# A nanobody on the helix and strand of an archaeal ubiquitin-like domain

We begin with a nanobody that rests all three CDR loops against one face of its target, a ubiquitin-like domain-containing protein from Archaea. The structures we discuss are computed, and every effect on binding comes from calculation rather than experiment.

Here is the target: MTEFNIVIIQTTSGKEITMAVEPEFTIQSVLEVLMENLQLKDRFILSTEDNKILEPTLTIQDAGLTEGAKLLLIPDPTGGSA

And here is the starting nanobody: QVQLQESGGGLVQAGGSLRLSCAASGIDFSYAILAWYRQTPGKQRERIAIITPRGFTSYVDSVKGRFTISRDDAKNTMYLQMNSLIPEDTAVYYCNLMSFPDLTLEKFWGRGTQVTVSS

Modelled complex:
């Protein structure tokens, strides 16, 4: 239950953002925190640097993410709302 | 001076139900990740349920289908509906609020409420 930092690369700007997480956080939790802090209104997804899409229900631990992991914050290409 | 206060704990027979509440003051729930933890003597506190600001929930396997976390942001209150209780659910239950000022993690805890499930 020890918090650690990960690095979020916002693909729309190239900006690197450091965020605190815990192993039990879901990917959905991380997305909602990012959307609030960056004031994002569109849908986004997270992927690894090698473009593996992370399912929202996975935890940080399930995804194998550790201190300093880099994730890509990508606009969701579906374009649809609902 | 954030304060979280749990209520609704007590003694209940196996198979019974309880509803826990957590009311907050000094902070707005609306943007927080909320969770329930529980702790038995001699063990580390474990997160059993989490709910995001947009209402997505996650549970540990031992409580799935029996417990339901919910939030009422207008009342600044979180709930845990506990059904089909078993003696293994006996623990102190803690309300947890997680906020992310500038993407740093800030945690707040309630004092805990005892739940005891008799066989």

Numbering runs sequentially along each chain, with no antibody scheme applied.

CDR1 and CDR2 lie along the target's helix. In CDR1, Y31 meets target E36, and I33 meets target S29 and V33. In CDR2, T52 and the backbone of R54 hydrogen-bond to target E32, while F56 leans on target Q28.

CDR3 spans the helix, a neighbouring strand and a loop. Its M98, F100 and L105 gather around target F25, L103 sits between strand and helix, and K107 forms a salt bridge with target E22.

Each step mutates the nanobody's parent sequence, meaning the best design so far, and is compared with that parent.

## CDR3 across the strand, helix and loop

Our first step is F100M, and it is predicted to weaken binding greatly. The parent's F100 lies against target M19, F25 and V33, a hydrophobic patch. With methionine, the model cannot place the nanobody with confidence, so we have no new contacts to examine. Methionine is also nonpolar, but perhaps its flexible chain is a poor substitute for a broad, rigid ring.

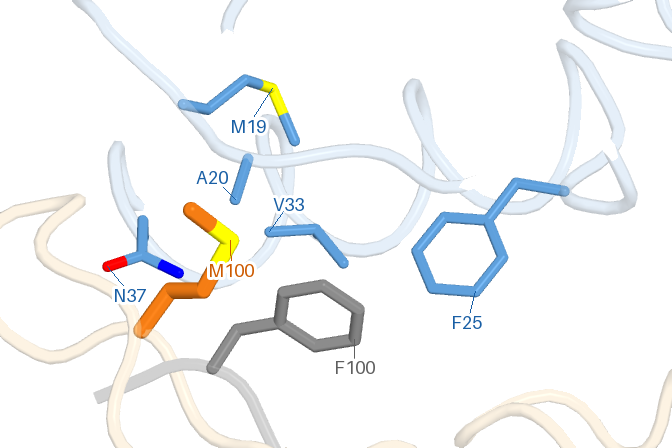
F100M near target M19, F25 and V33, with the old side chain in gray, the new one in orange and the target's residues in blue. These views use one predicted model apiece and draw its polar contacts as dashes; the discussion ignores those that don't recur across predictions.

Next come D102T and L103H together, and predicted affinity falls sharply. D102 only grazes target N37. L103 is more involved, touching target M19, L34 and N37 while its backbone hydrogen-bonds to that of target A20. The double mutant has no reliable pose. A polar histidine may suit those surroundings badly, but we cannot separate its effect from the threonine's.

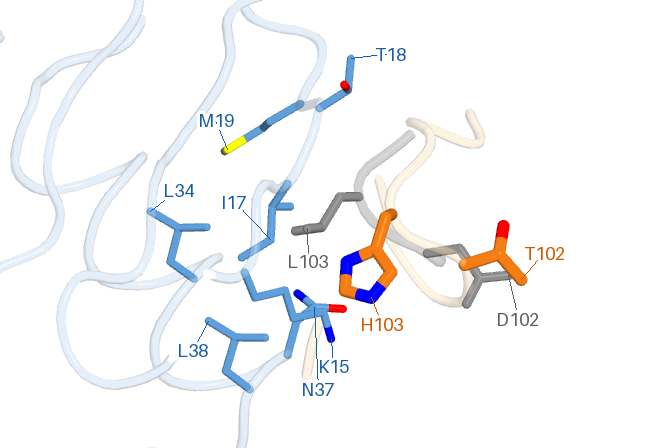
L103H and D102T, with target I17, M19, L34 and N37.

With L105V, the nanobody is less likely to bind, by the model. Leucine reaches target E3, E22 and F25. Valine keeps E3 and picks up A20 but lets go of E22 and F25, and binder I33 loses touch with target V33. The shorter side chain seems unable to span this part of the surface.

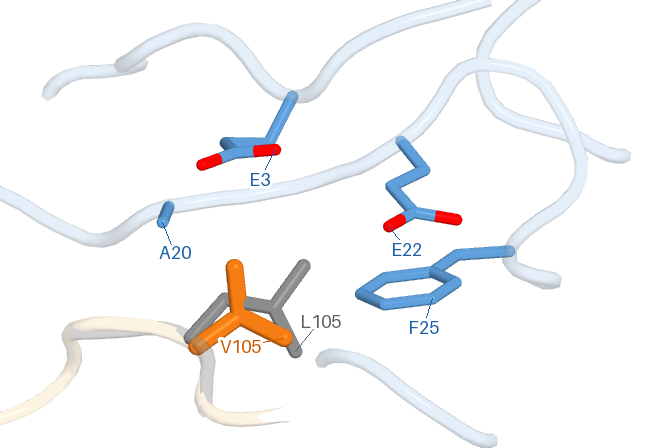
L105V beside target E3, A20, E22 and F25.

Now take L103A, which is predicted to be very harmful. No dependable complex emerges. Alanine could still make the backbone hydrogen bond to target A20, so the likely cost is the missing side chain, which in the parent covers target M19 and L34.

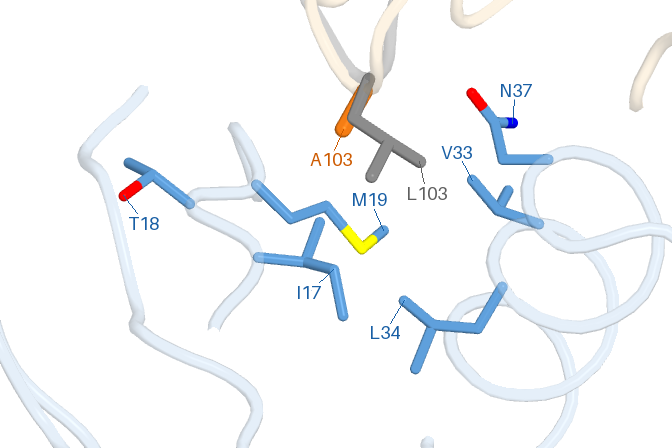
L103A among target M19, V33, L34 and N37.

M98I is predicted to weaken binding. Both methionine and isoleucine touch target F25, and binder L105 even gains a contact with target A20. The contacts do not explain this result.

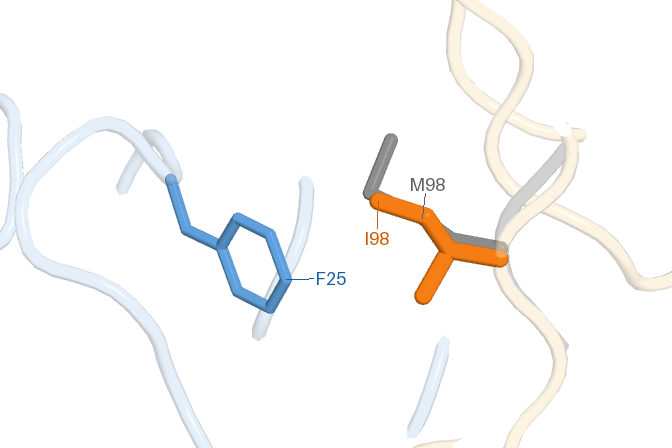
M98I next to target F25.

We return to position 103 with L103E, and predicted affinity drops steeply. Again the model finds no trustworthy placement. A carboxylate pressed against target M19 and L34 would have to shed water without meeting a positive partner, which is a plausible cause.

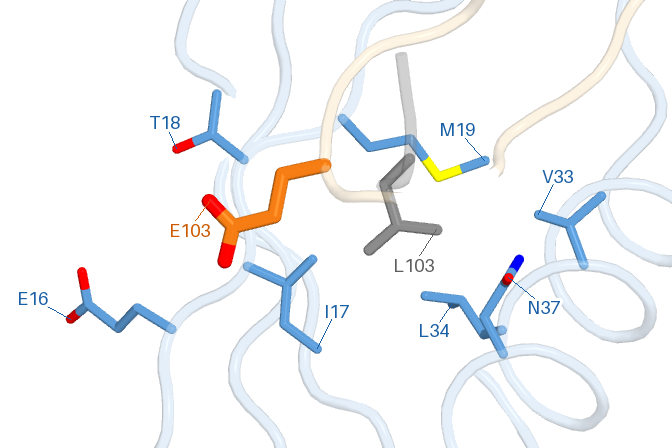
L103E with target I17, M19, L34 and N37.

At the same position, L103F is predicted to strengthen binding. Phenylalanine retains leucine's contacts with target M19, L34 and N37, and the backbone bond to A20. It also reaches target I17, V33 and L38, although binder I33 slips away from V33. The larger ring appears to fill the hydrophobic groove between strand and helix more completely. This mutant becomes the parent sequence.

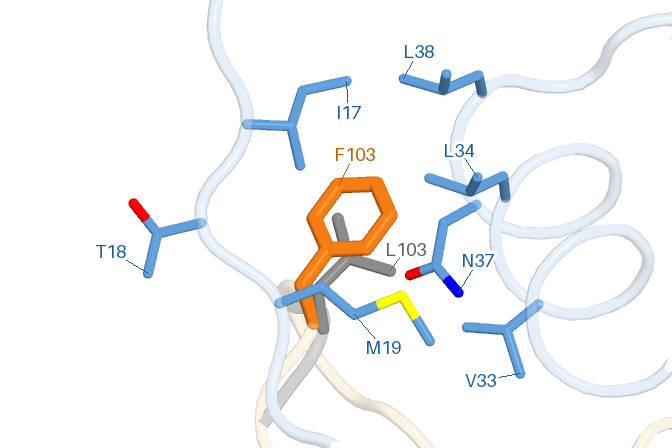
L103F amid target I17, M19, V33, L34, N37 and L38.

## The helix face and the patch beside it

The following step pairs F29S with F56H, and the design is more likely to bind, by the model. Binder position 29, in CDR1, has no lasting contact with the target before or after. At position 56, histidine still lies against target Q28 and adds hydrogen bonds to both Q28 and E32. Binder I33 also recovers its contact with target V33.

A ring that can hydrogen-bond makes chemical sense beside this polar end of the helix. Still, neither mutation is tested alone, so the gain belongs to the pair. Both pass into the parent sequence.

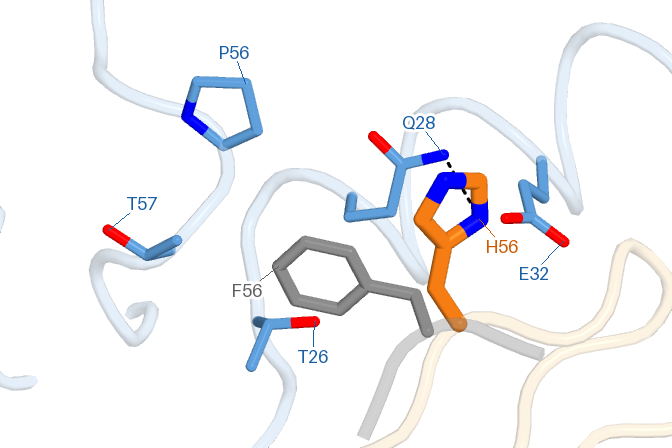
F56H near target T26, Q28 and E32.

Combining T52I with F100Y is predicted to be strongly harmful. T52 touches target S29 and E32 and hydrogen-bonds to the latter, whereas isoleucine, lacking a hydroxyl, keeps only S29. Y100 retains target M19 and V33 and hydrogen-bonds to the backbone of A20, but loses F25.

The neighbours in CDR2 loosen too. P53 leaves target E32, and R54 gives up both its contact with target M35 and the salt bridge it makes to E36 in this parent. With two mutations, this step alone cannot apportion the loss.

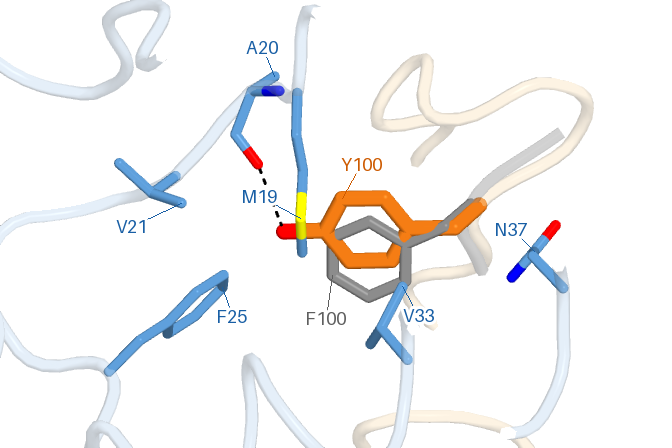
F100Y, made here alongside T52I, with target M19, A20, F25 and V33.

Then we have F100Y by itself, and predicted affinity falls. Tyrosine keeps the contacts with target M19, F25 and V33 and adds the hydrogen bond to A20's backbone, so no lost contact accounts for the decline. Possibly burying the hydroxyl costs more than that bond repays. The drop is smaller than with the pair, suggesting that T52I does harm of its own there.

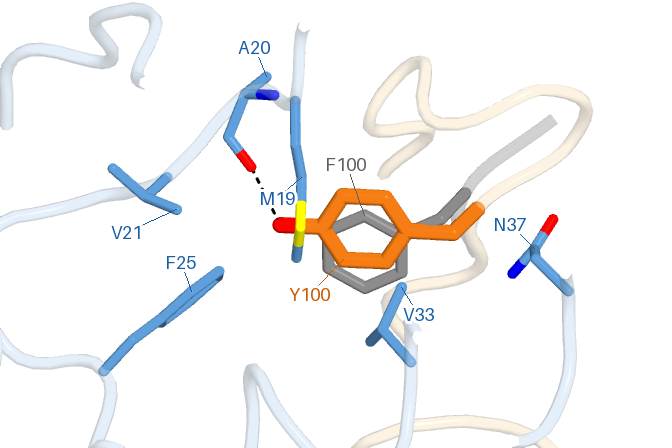
F100Y alone, with target M19, A20, V21, F25 and V33.

In CDR1, Y31K is predicted to be helpful. Tyrosine in this parent only brushes target E36, and lysine does the same, so the contacts offer no clear reason. A positive charge near an acidic surface could help at a distance, though no salt bridge appears. K31 joins the parent sequence.

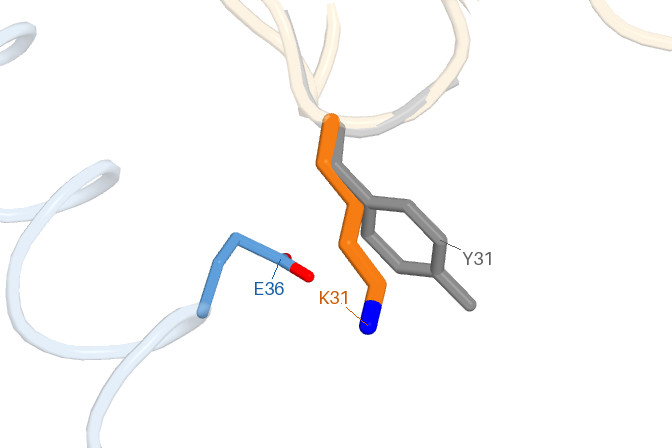
Y31K near target E36.

## The groove between strand and helix

With F103E, the nanobody is far less likely to bind, by the model. Glutamate keeps target I17, M19 and N37, along with the backbone bond to A20. It even hydrogen-bonds to N37, as the backbone of binder F100 now does. But it loses target L34 and L38, and binder L105 comes off target F25. The new polar bonds apparently cannot make up for the lost hydrophobic contact.

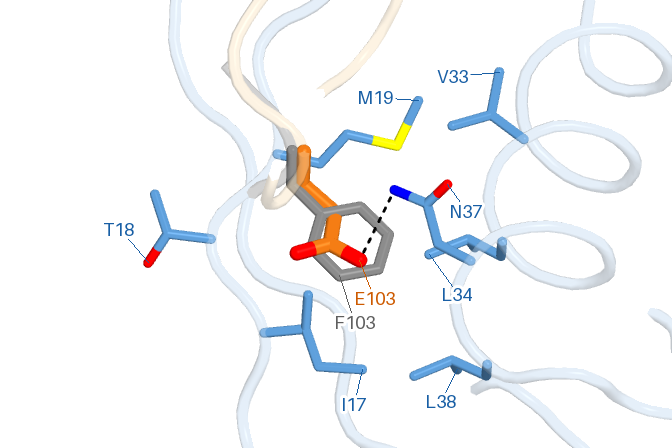
F103E with target I17, M19, L34, N37 and L38.

F103V is predicted to weaken binding severely. Valine likewise holds target I17, M19 and N37, with backbone hydrogen bonds to A20 and N37, and likewise misses L34 and L38. Elsewhere, binder K107 settles against target E22, while P53 and R54 lose their interactions with target E36. Since valine is nonpolar, we can infer that this groove calls for reach as well as hydrophobicity.

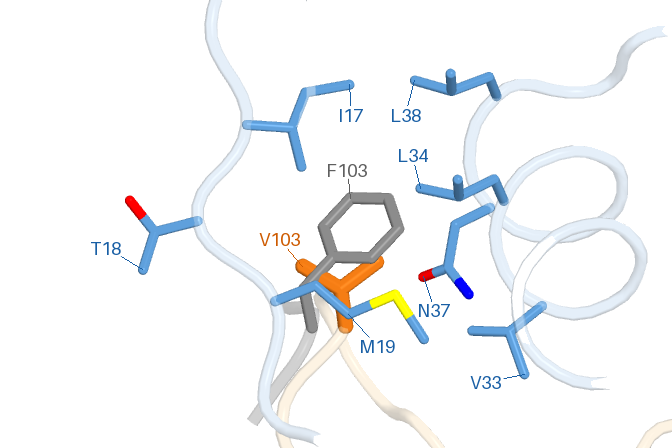
F103V with target I17, M19, L34, N37 and L38.

What about F103W? It is predicted to be harmless, leaving binding about the same. Tryptophan preserves all of phenylalanine's contacts, including target L34 and L38, and also touches V33. The groove seems to accept a larger ring without rewarding it, and the parent keeps F103.

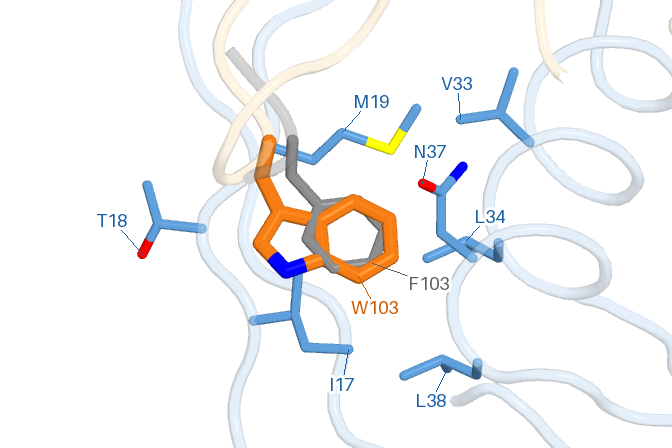
F103W with target I17, M19, V33, L34, N37 and L38.

## The flanks of the interface

This step introduces R54P and L105P, and predicted affinity plunges. In the parent, R54 touches target E32 and M35, bonds to E32 through its backbone and forms the salt bridge with E36. L105 covers target E3, E22 and F25. The mutant yields no convincing pose. Proline has neither a charge nor a backbone NH, and it restricts a loop's shape, so either mutation or both could be responsible.

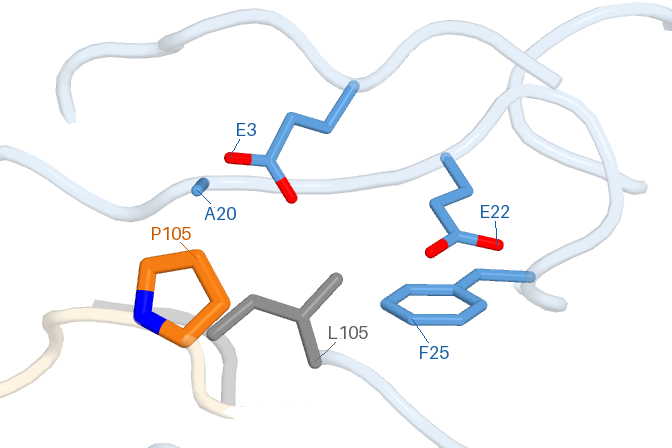
L105P, made together with R54P, beside target E3, A20, E22 and F25.

L105H is predicted to be very harmful. Histidine hydrogen-bonds to target E3 and E22 and still lies against E22 and F25, though it no longer nestles against E3. Binder R54 gains a hydrogen bond to the backbone of target L40, and F103 gains target V33. These contacts give little warning of so large a loss. Taken with the valine result, it may mean that this site favors a nonpolar side chain of leucine's length.

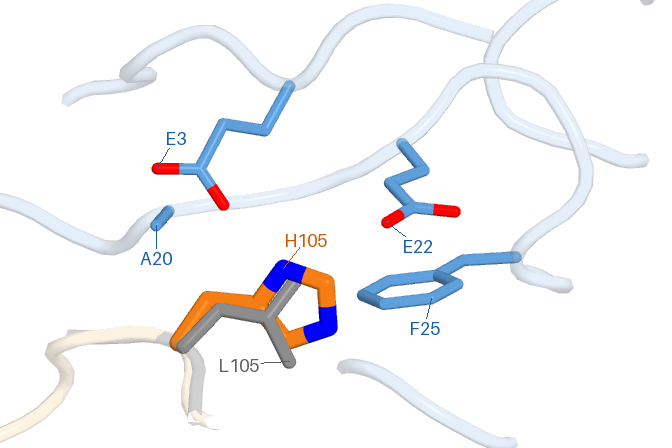
L105H beside target E3, A20, E22 and F25.

With H56N and F103K together, the design is much less likely to bind, by the model. The mutations replace the ring that hydrogen-bonds to target Q28 and E32 and the ring that fills the groove, and the placement becomes uncertain. Lysine's charge would fit poorly near target L34 and L38, in keeping with the glutamate results, but the asparagine's share is unknown.

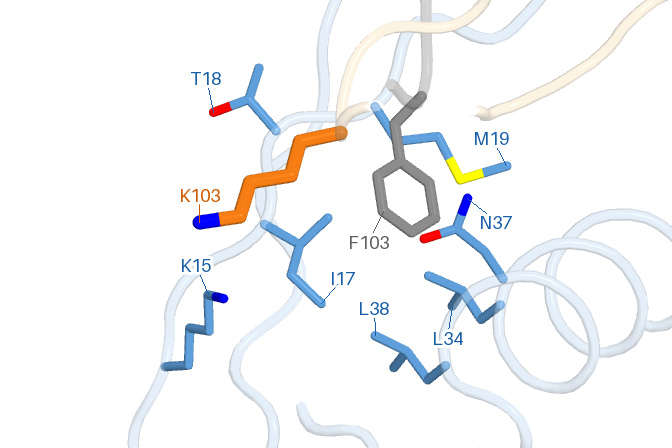
F103K, made together with H56N, with target I17, M19, L34, N37 and L38.

## What this target wants

The best design carries F29S, Y31K, F56H and L103F. Its modelled interface is confident, and its predicted affinity is far above that of the start.

Its sequence is: QVQLQESGGGLVQAGGSLRLSCAASGIDSSKAILAWYRQTPGKQRERIAIITPRGHTSYVDSVKGRFTISRDDAKNTMYLQMNSLIPEDTAVYYCNLMSFPDFTLEKFWGRGTQVTVSS

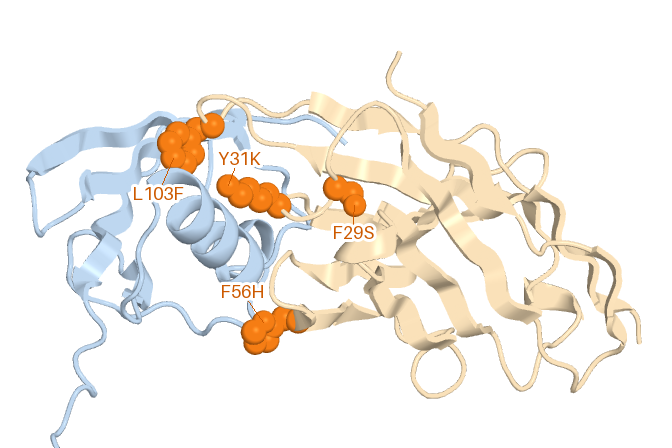
The whole final complex, with the target in pale blue, the nanobody in pale orange and the side chains that differ from the start as orange spheres.

The predictions favor a large aromatic side chain at binder position 103, phenylalanine or tryptophan, reaching target L34 and L38 while the backbone pairs with A20. Leucine is weaker in the model, and small or acidic residues fare much worse. Around target F25, they favor keeping the binder's M98, F100 and L105, since even similar replacements lower predicted affinity.

Along the helix, the favored chemistry is polar. The binder's T52, R54 and H56 hydrogen-bond to target E32, with H56 also engaging Q28 and R54 pairing with E36, though these positions are only tested in combinations. Lysine is preferred to tyrosine at binder position 31, and K107, never varied, keeps its salt bridge to target E22.

What the predictions warn against is shortening the hydrophobic side chains of CDR3 or trading them for polar ones, even when the trade brings new hydrogen bonds.